# Nanobody variants against a DUF4242 domain protein

The target is the DUF4242 domain-containing protein from *Mycolicibacterium brumae*.

Target sequence: MTATSYFLVEWYGPELLDRPLDEAVAILDGAASRGTDPVRLMMAVSAPADEVIYGVFAAESGAAVRRVCLSAGCPPDRMVNDIDARVVGAPC

Starting nanobody (both chains are numbered sequentially): DVQLVESGGGLVQPGGSLRLSCAASGRTRGLLIMGWFRQAPGKAREFVVAISRDGDTLDAVSLEGRFTISRDNAKNTVYLQINSLRPEDTAVYYCASYPPLPSGGVTDVEGVRYWGQGTLVTVSS

Here is the predicted structure of the unmutated complex.
Amino acid sequence: MTATSYFLVEWYGPELLDRPLDEAVAILDGAASRGTDPVRLMMAVSAPADEVIYGVFAAESGAAVRRVCLSAGCPPDRMVNDIDARVVGAPC
Amino acid sequence: DVQLVESGGGLVQPGGSLRLSCAASGRTRGLLIMGWFRQAPGKAREFVVAISRDGDTLDAVSLEGRFTISRDNAKNTVYLQINSLRPEDTAVYYCASYPPLPSGGVTDVEGVRYWGQGTLVTVSS
Repeated sequence: MTATSYFLVEWYGPELLDRPLDEAVAILDGAASRGTDPVRLMMAVSAPADEVIYGVFAAESGAAVRRVCLSAGCPPDRMVNDIDARVVGAPC
Repeated sequence: DVQLVESGGGLVQPGGSLRLSCAASGRTRGLLIMGWFRQAPGKAREFVVAISRDGDTLDAVSLEGRFTISRDNAKNTVYLQINSLRPEDTAVYYCASYPPLPSGGVTDVEGVRYWGQGTLVTVSS
């Protein structure tokens, strides 16, 4: 198993909920690709009724995730380090 | 609408230090990210550093950590501490604020929503 450290990021800003989730994902992926940190966005979940977006990142450190998120313009409101996660089946 | 006003620029000797301030006024509740850019004479405006409301920072790698941003959320003010000043740091320094998820990220001038008028820093040899 090649599991790395995973991080759960939460964003609470209502301004972020005005965007389609696909657009937010593309911006986060772009920031991760442009940076020098080996950070990958693994999953994003929007829960607009609760005014929150979640992101699961694979990275070497929480600091790296924070830099990528800030570079994308969406610094984390909360981050949980070293989470455990499973993706079951590929969504379309 | 948001107004950004920079202050603290001036003439300094090489090796000196300066602290710039940027006070935000107006509709400031949404100021999640603020930052600094600079423009040397005859050059494009370039990213220096950004800070989130919670204190996360991102700086341009080429500046070698000589620029430190900090933020006082109660006063809606960001500060830029510039240490070990060099003649190439001579520029107009601009405060910037961003929407969420700005186009091109926070390092692109096109992602900035509001600019200050700038404050001049001159480093004389």

All structures and outcomes here come from computational prediction and have not been tested experimentally.

## CDR3 between target R19 and R34

P100S+G105N is a poorer predicted binder than the starting design, which remains the baseline. Binder P100 rests against target E15 and hydrogen-bonds to target R19 through its backbone, whereas serine holds no stable contact. N105 gains a hydrogen bond to target R34, but binder L101 loses its contacts with target G73 and C74. Loosening around positions 100 and 101 may outweigh the new bond.

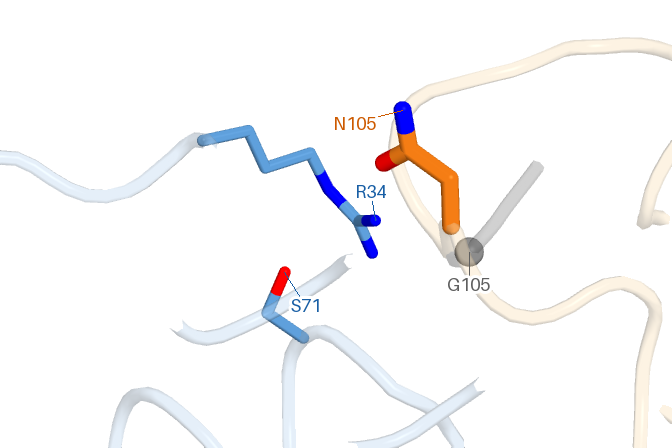
G105N beside target R34 and S71, with the old side chain in gray, the new one in orange and target residues in blue. The close-ups each come from a single predicted structure, whose polar contacts are dashed; the text follows the consensus of the predictions, so the two can differ.

P99T+G104N is predicted to be tolerated, with no gain, and is not kept. Binder position 99 only grazes target G73, and position 104 only grazes target R34, both before and after. These peripheral side chains seem to matter little here.

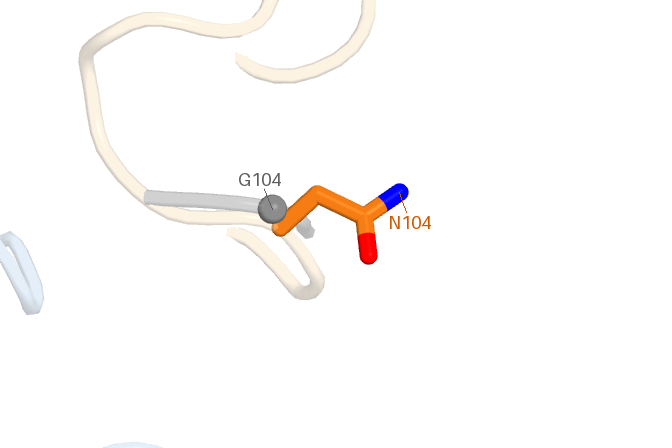
G104N, with no target residue near enough to be drawn.

D54Q+L101F leaves predicted binding about level, so the baseline stands. Binder L101 sits among target L16, R19, A24, I27 and C74, and phenylalanine keeps these neighbors while also reaching W11 and L28. The largely hydrophobic pocket appears to have room for a ring. Binder Q54 adds a hydrogen bond to the backbone of target P76, yet the extra contacts bring no net benefit.

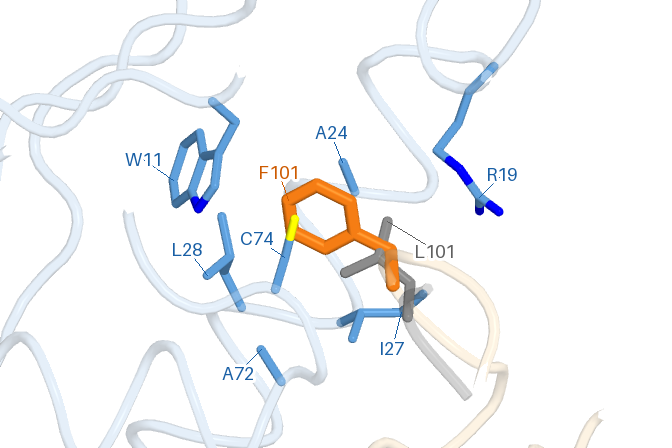
L101F among target W11, R19, A24, I27, L28, A72 and C74.

G30N+P102V is predicted to be advantageous and becomes the baseline. Like the proline, binder V102 lies against target G73, but it also forms a backbone hydrogen bond with target A72. Proline lacks an amide hydrogen, so restoring one plausibly explains the bond. Binder S103 now meets target I27, while N30 only brushes target E15. The contacts point toward V102, although neither substitution is tested alone.

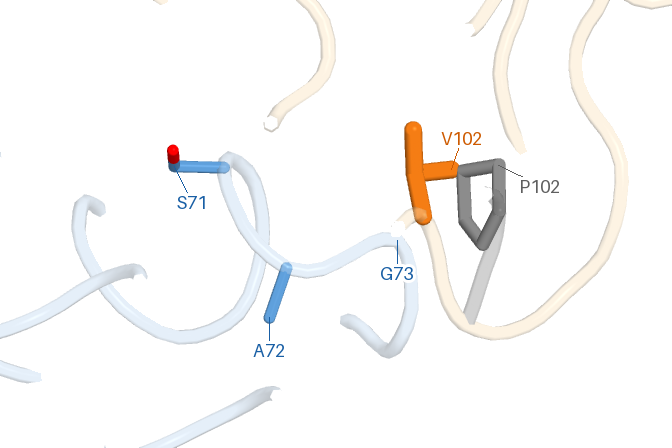
P102V next to target S71, A72 and G73.

With I33V+P100Y, the prediction hardly moves, and neither substitution is adopted. Binder V33 covers target L70, G73 and P75 as isoleucine does. Binder Y100 extends the proline's contact with target E15 to G13, L16 and C74. The wider coverage may add little, or the smaller side chain at 33 may offset it.

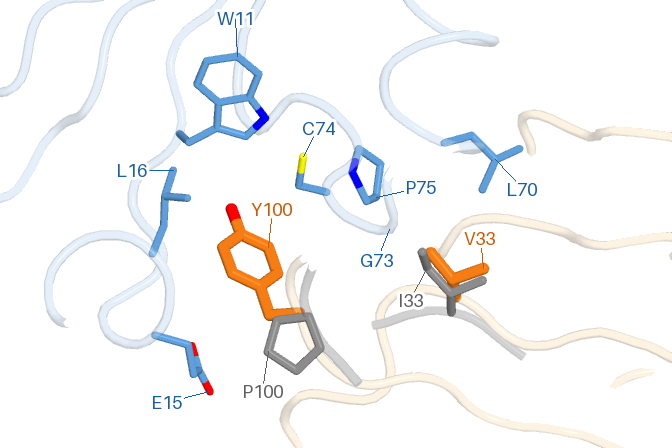
P100Y and I33V with target W11, E15, L16, L70, G73, C74 and P75.

D54S+S103P is a better predicted binder and takes over as the baseline. The contacts do not explain why. Binder P103 retains the serine's packing on target I27 and its backbone hydrogen bond to target R34, S54 gives up a marginal contact with target P76, and binder P100 loses its bond to target R19. Proline may stiffen the loop in a suitable shape, or removing the charge at 54 may help.

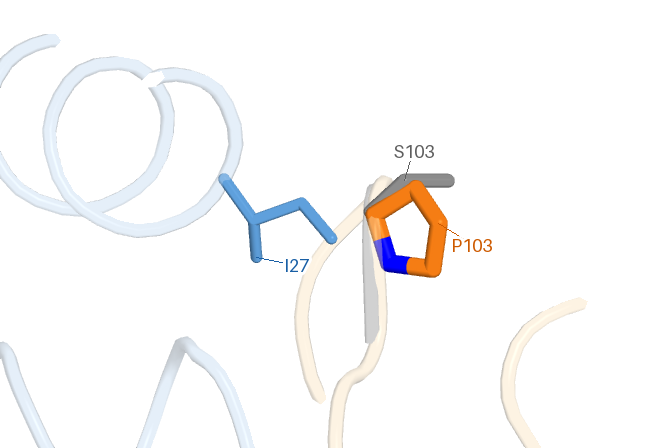
S103P against target I27.

## The pocket near target L16 and the helix bearing L70

D56Y+L101E is predicted to be severely damaging and is discarded. No reliable complex emerges, so only the original contacts can guide interpretation. Tyrosine cannot make the salt bridge from binder D56 to target R66, and glutamate brings a charge to the leucine's place among target L16, A24 and I27. Either could be costly.

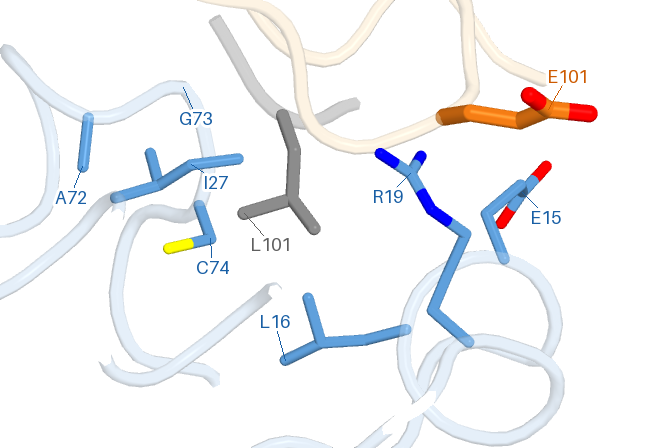
L101E laid onto the earlier design's pose, with target E15, L16, R19, I27, A72, G73 and C74.

L58V+P103V is a much poorer predicted binder, and the baseline is unchanged. Binder L58 spans target R67, L70 and S71, while the shorter valine reaches only L70. Binder V103 still touches target I27 but lacks the backbone hydrogen bond to target R34. Reduced coverage of the helix and a less constrained CDR3 are both possible causes.

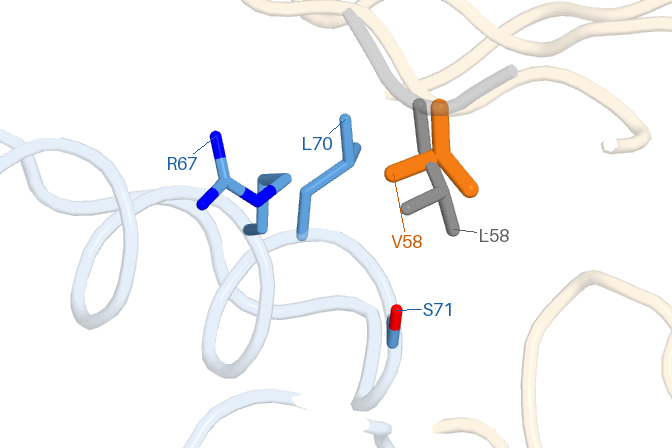
L58V alongside target R67, L70 and S71.

For P99G+V106I, predicted binding is essentially unchanged, and the pair is set aside. Binder I106 preserves the valine's packing and backbone hydrogen bond with target S71 and extends to L70. G99 remains at the fringe of target G73. The backbone bond does not need a particular side chain, which may be why either branched residue serves at 106.

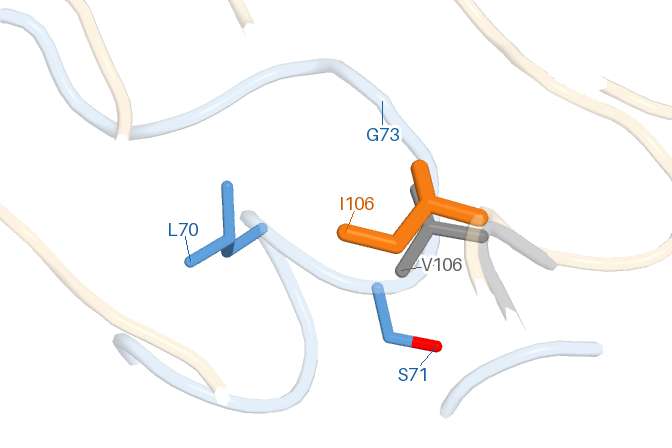
V106I near target L70, S71 and G73.

L101V+G105L is predicted to be tolerated but is not carried forward. Binder V101 withdraws from most of the pocket and touches only target R19, while binder V102 and P103 lose their hydrogen bonds to the target. Binder L105, however, lies against target A31 and R34, where glycine offers almost nothing. That new packing may compensate, so the result does not show that shortening residue 101 is harmless alone.

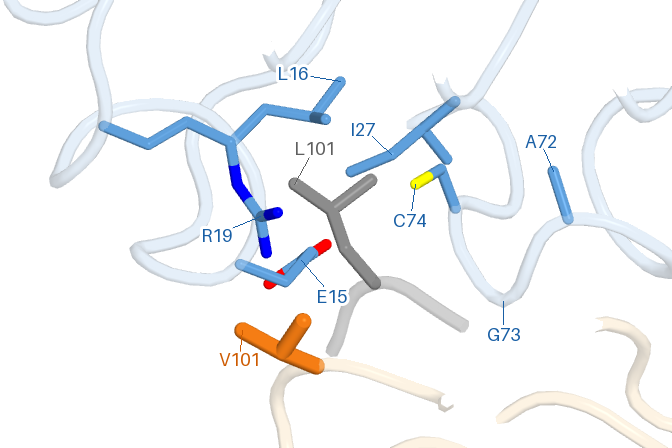
L101V with target E15, L16, R19, I27, A72, G73 and C74.

The model predicts that P100I+L101Q is damaging, and the baseline stays. Binder I100 adds target L16 to its contact with E15. Binder Q101 hydrogen-bonds to target R19 and the G73 backbone, but no longer packs against A24, I27 or C74. A polar amide is probably a poor replacement for leucine here, though I100 could share the cost.

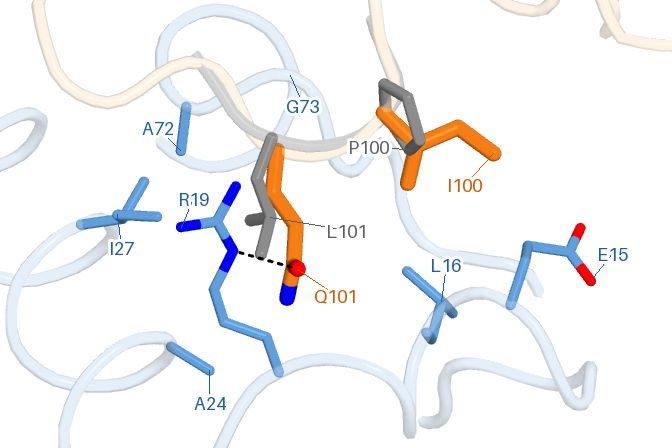
L101Q and P100I with target E15, L16, R19, A24, I27, A72 and G73.

## CDR1 and CDR2 around target P75

N30D+I33E is predicted to be highly damaging and is dropped. The model cannot place this variant with confidence. In the baseline, binder I33 covers target L70, G73 and P75, a nonpolar patch with no charged partner for glutamate. Aspartate at binder position 30 could also be repelled by nearby target E15.

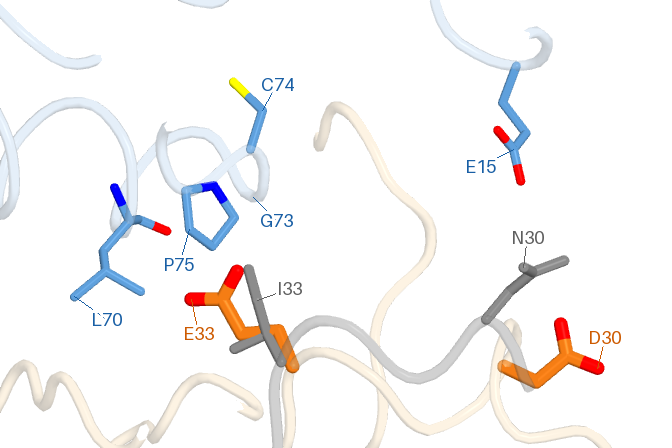
I33E and N30D with target E15, L70, G73, C74 and P75.

S52Y+L101D is a far poorer predicted binder and is not retained. Its binding arrangement is too uncertain to read contacts from. Binder S52 normally sits against target P75, where tyrosine may be too bulky. As with L101E, an acid in the hydrophobic pocket is a likely liability, although each acid comes paired with a tyrosine substitution in CDR2.

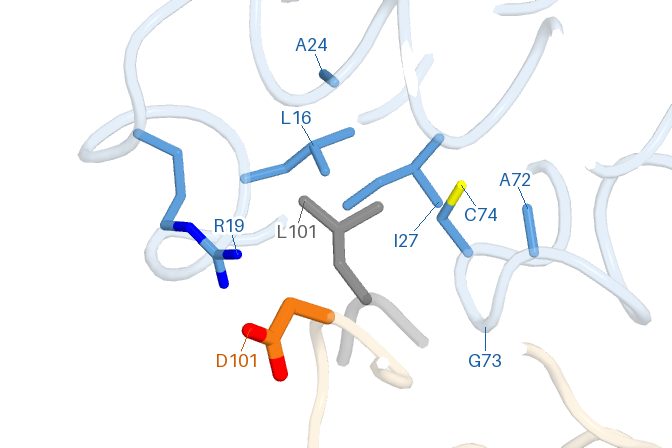
L101D laid onto the earlier design's pose, with target L16, R19, A24, I27, A72, G73 and C74.

## The CDR3 flanks and neighboring loops

P100Y+V109P is predicted to be advantageous, and both substitutions enter the baseline. Where proline touches only target E15, binder Y100 also covers L16 and C74 and restores the backbone hydrogen bond to R19. Binder L32 regains target P75, while P103 loses its bond to target R34. Position 109 makes no lasting target contact with either residue, so any effect is presumably on loop shape. Because P100Y gives no gain alongside I33V on an earlier baseline, tyrosine cannot take sole credit.

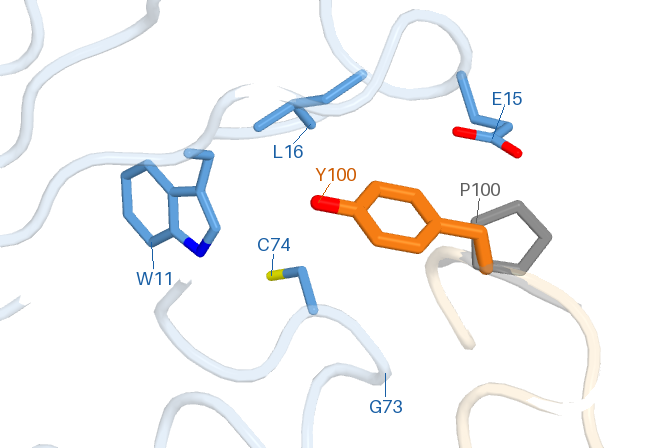
P100Y beside target W11, E15, L16, G73 and C74.

V102L+G105L proves strongly damaging in the prediction and is rejected. Binder L102 stays against target G73 but loses the backbone hydrogen bond with A72. L105 again lies on target A31 and R34, while binder P103 leaves target I27 and G104 loses its backbone bond to R34. G105L is tolerated alongside L101V, which casts suspicion on L102. However, similar contacts vanish in both variants, so L105 may also displace the loop.

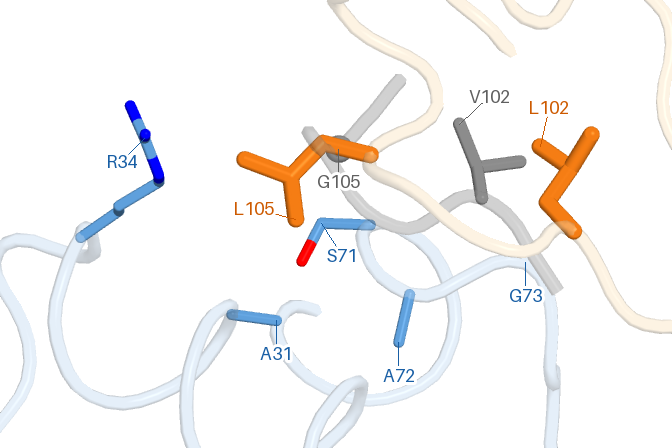
V102L and G105L with target A31, R34, S71, A72 and G73.

A50L+G104E yields a poorer predicted binder, leaving the baseline in place. Binder L50 packs against target L70, which alanine scarcely reaches, but binder D56 and L58 lose packing on target R66 and R67, respectively. The added bulk may nudge CDR2 away from the helix. Binder E104 forms no salt bridge with target R34 and forfeits the glycine's backbone bond to it.

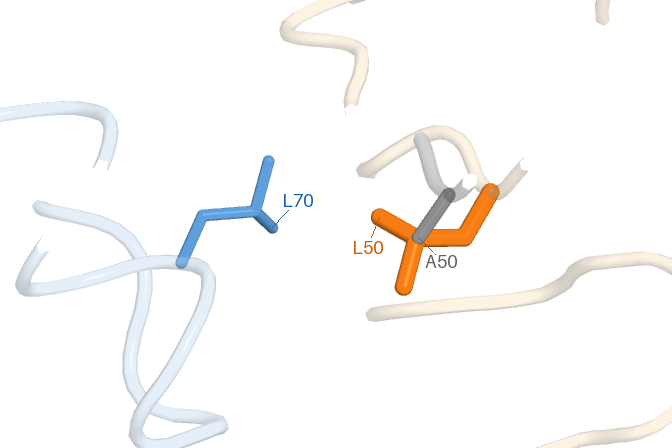
A50L next to target L70.

L32P+P99I is predicted to be tolerated, without enough change to replace the baseline. Binder P32 contacts target P75 as leucine does, and I99 stays marginal to target G73. Nearby contacts shift, with binder Y100 trading target E15 for G13. Position 99 thus accepts threonine, glycine and isoleucine, consistent with its small role at the interface.

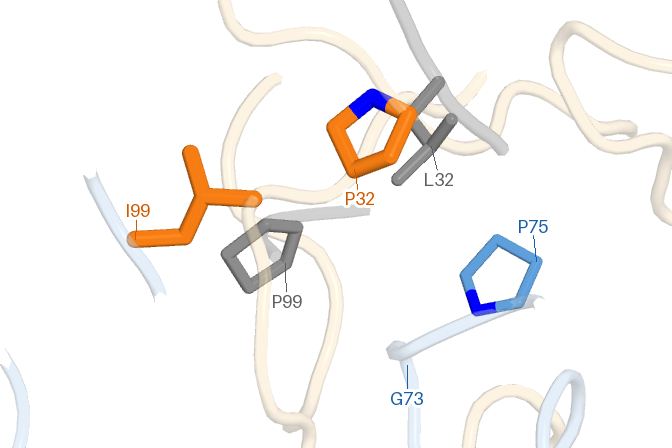
L32P and P99I near target G73 and P75.

D56Q+Y100R is predicted to be damaging and is not adopted. Binder Q56 replaces the salt bridge to target R66 with a hydrogen bond to that residue's backbone. Binder R100 forms salt bridges with target E15 and D77 and a hydrogen bond to the Y12 backbone, but gives up the tyrosine's contacts with L16, C74 and R19. The new polar interactions apparently do not repay the combined losses.

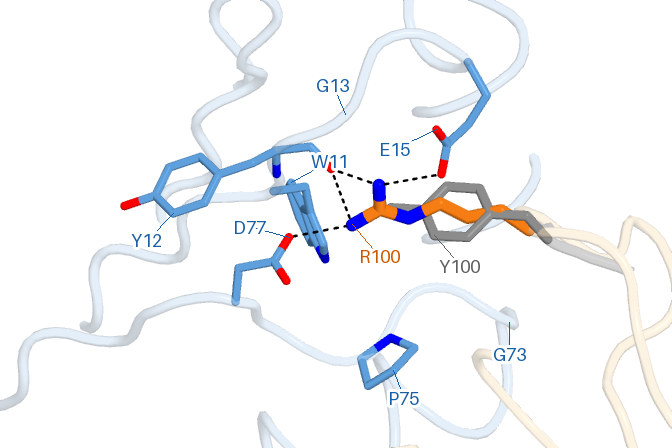
Y100R among target W11, Y12, G13, E15, G73, P75 and D77.

## The complete interface

The best design carries G30N+D54S+P100Y+P102V+S103P+V109P. It is a much better predicted binder than the starting nanobody, with moderate confidence in the modelled interface.

Final sequence: DVQLVESGGGLVQPGGSLRLSCAASGRTRNLLIMGWFRQAPGKAREFVVAISRSGDTLDAVSLEGRFTISRDNAKNTVYLQINSLRPEDTAVYYCASYPYLVPGGVTDPEGVRYWGQGTLVTVSS

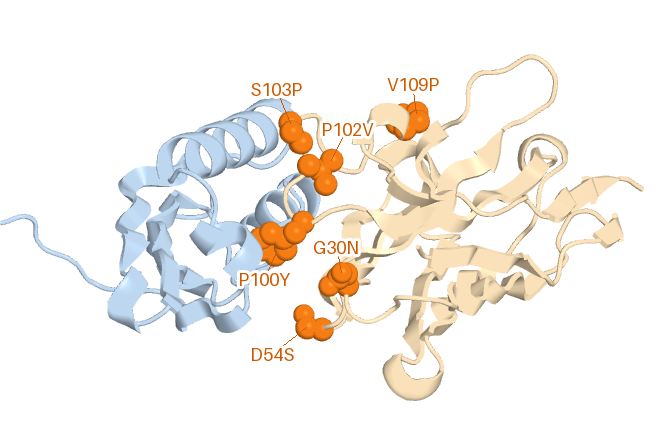
The final complex, with the target in pale blue, the binder in pale orange and side chains that differ from the start as orange spheres.

The predictions favor a CDR3 that combines nonpolar packing with backbone hydrogen bonds. Binder position 101 suits leucine or phenylalanine in the pocket lined by target L16, I27 and C74. Beside it, the best design places Y100 over target E15 and L16, V102 along target A72 and G73, and P103 against target I27. Binder G104 bonds through its backbone to target R34, and valine or isoleucine at 106 does likewise with target S71.

Outside CDR3, the predictions favor isoleucine or valine at binder position 33 over target L70, G73 and P75, and leucine at 58 along the target helix. They also favor keeping binder A50 and S52 small and D56 acidic opposite target R66. Binder position 99 is permissive.

Since every variant pairs substitutions, the warnings for single positions are inferences. The predictions argue against acidic or polar side chains at binder position 101, an acid at 33, shortening L58, enlarging V102 and adding bulk at 50 or 52. A new hydrogen bond or salt bridge does not appear worth having if it costs existing packing.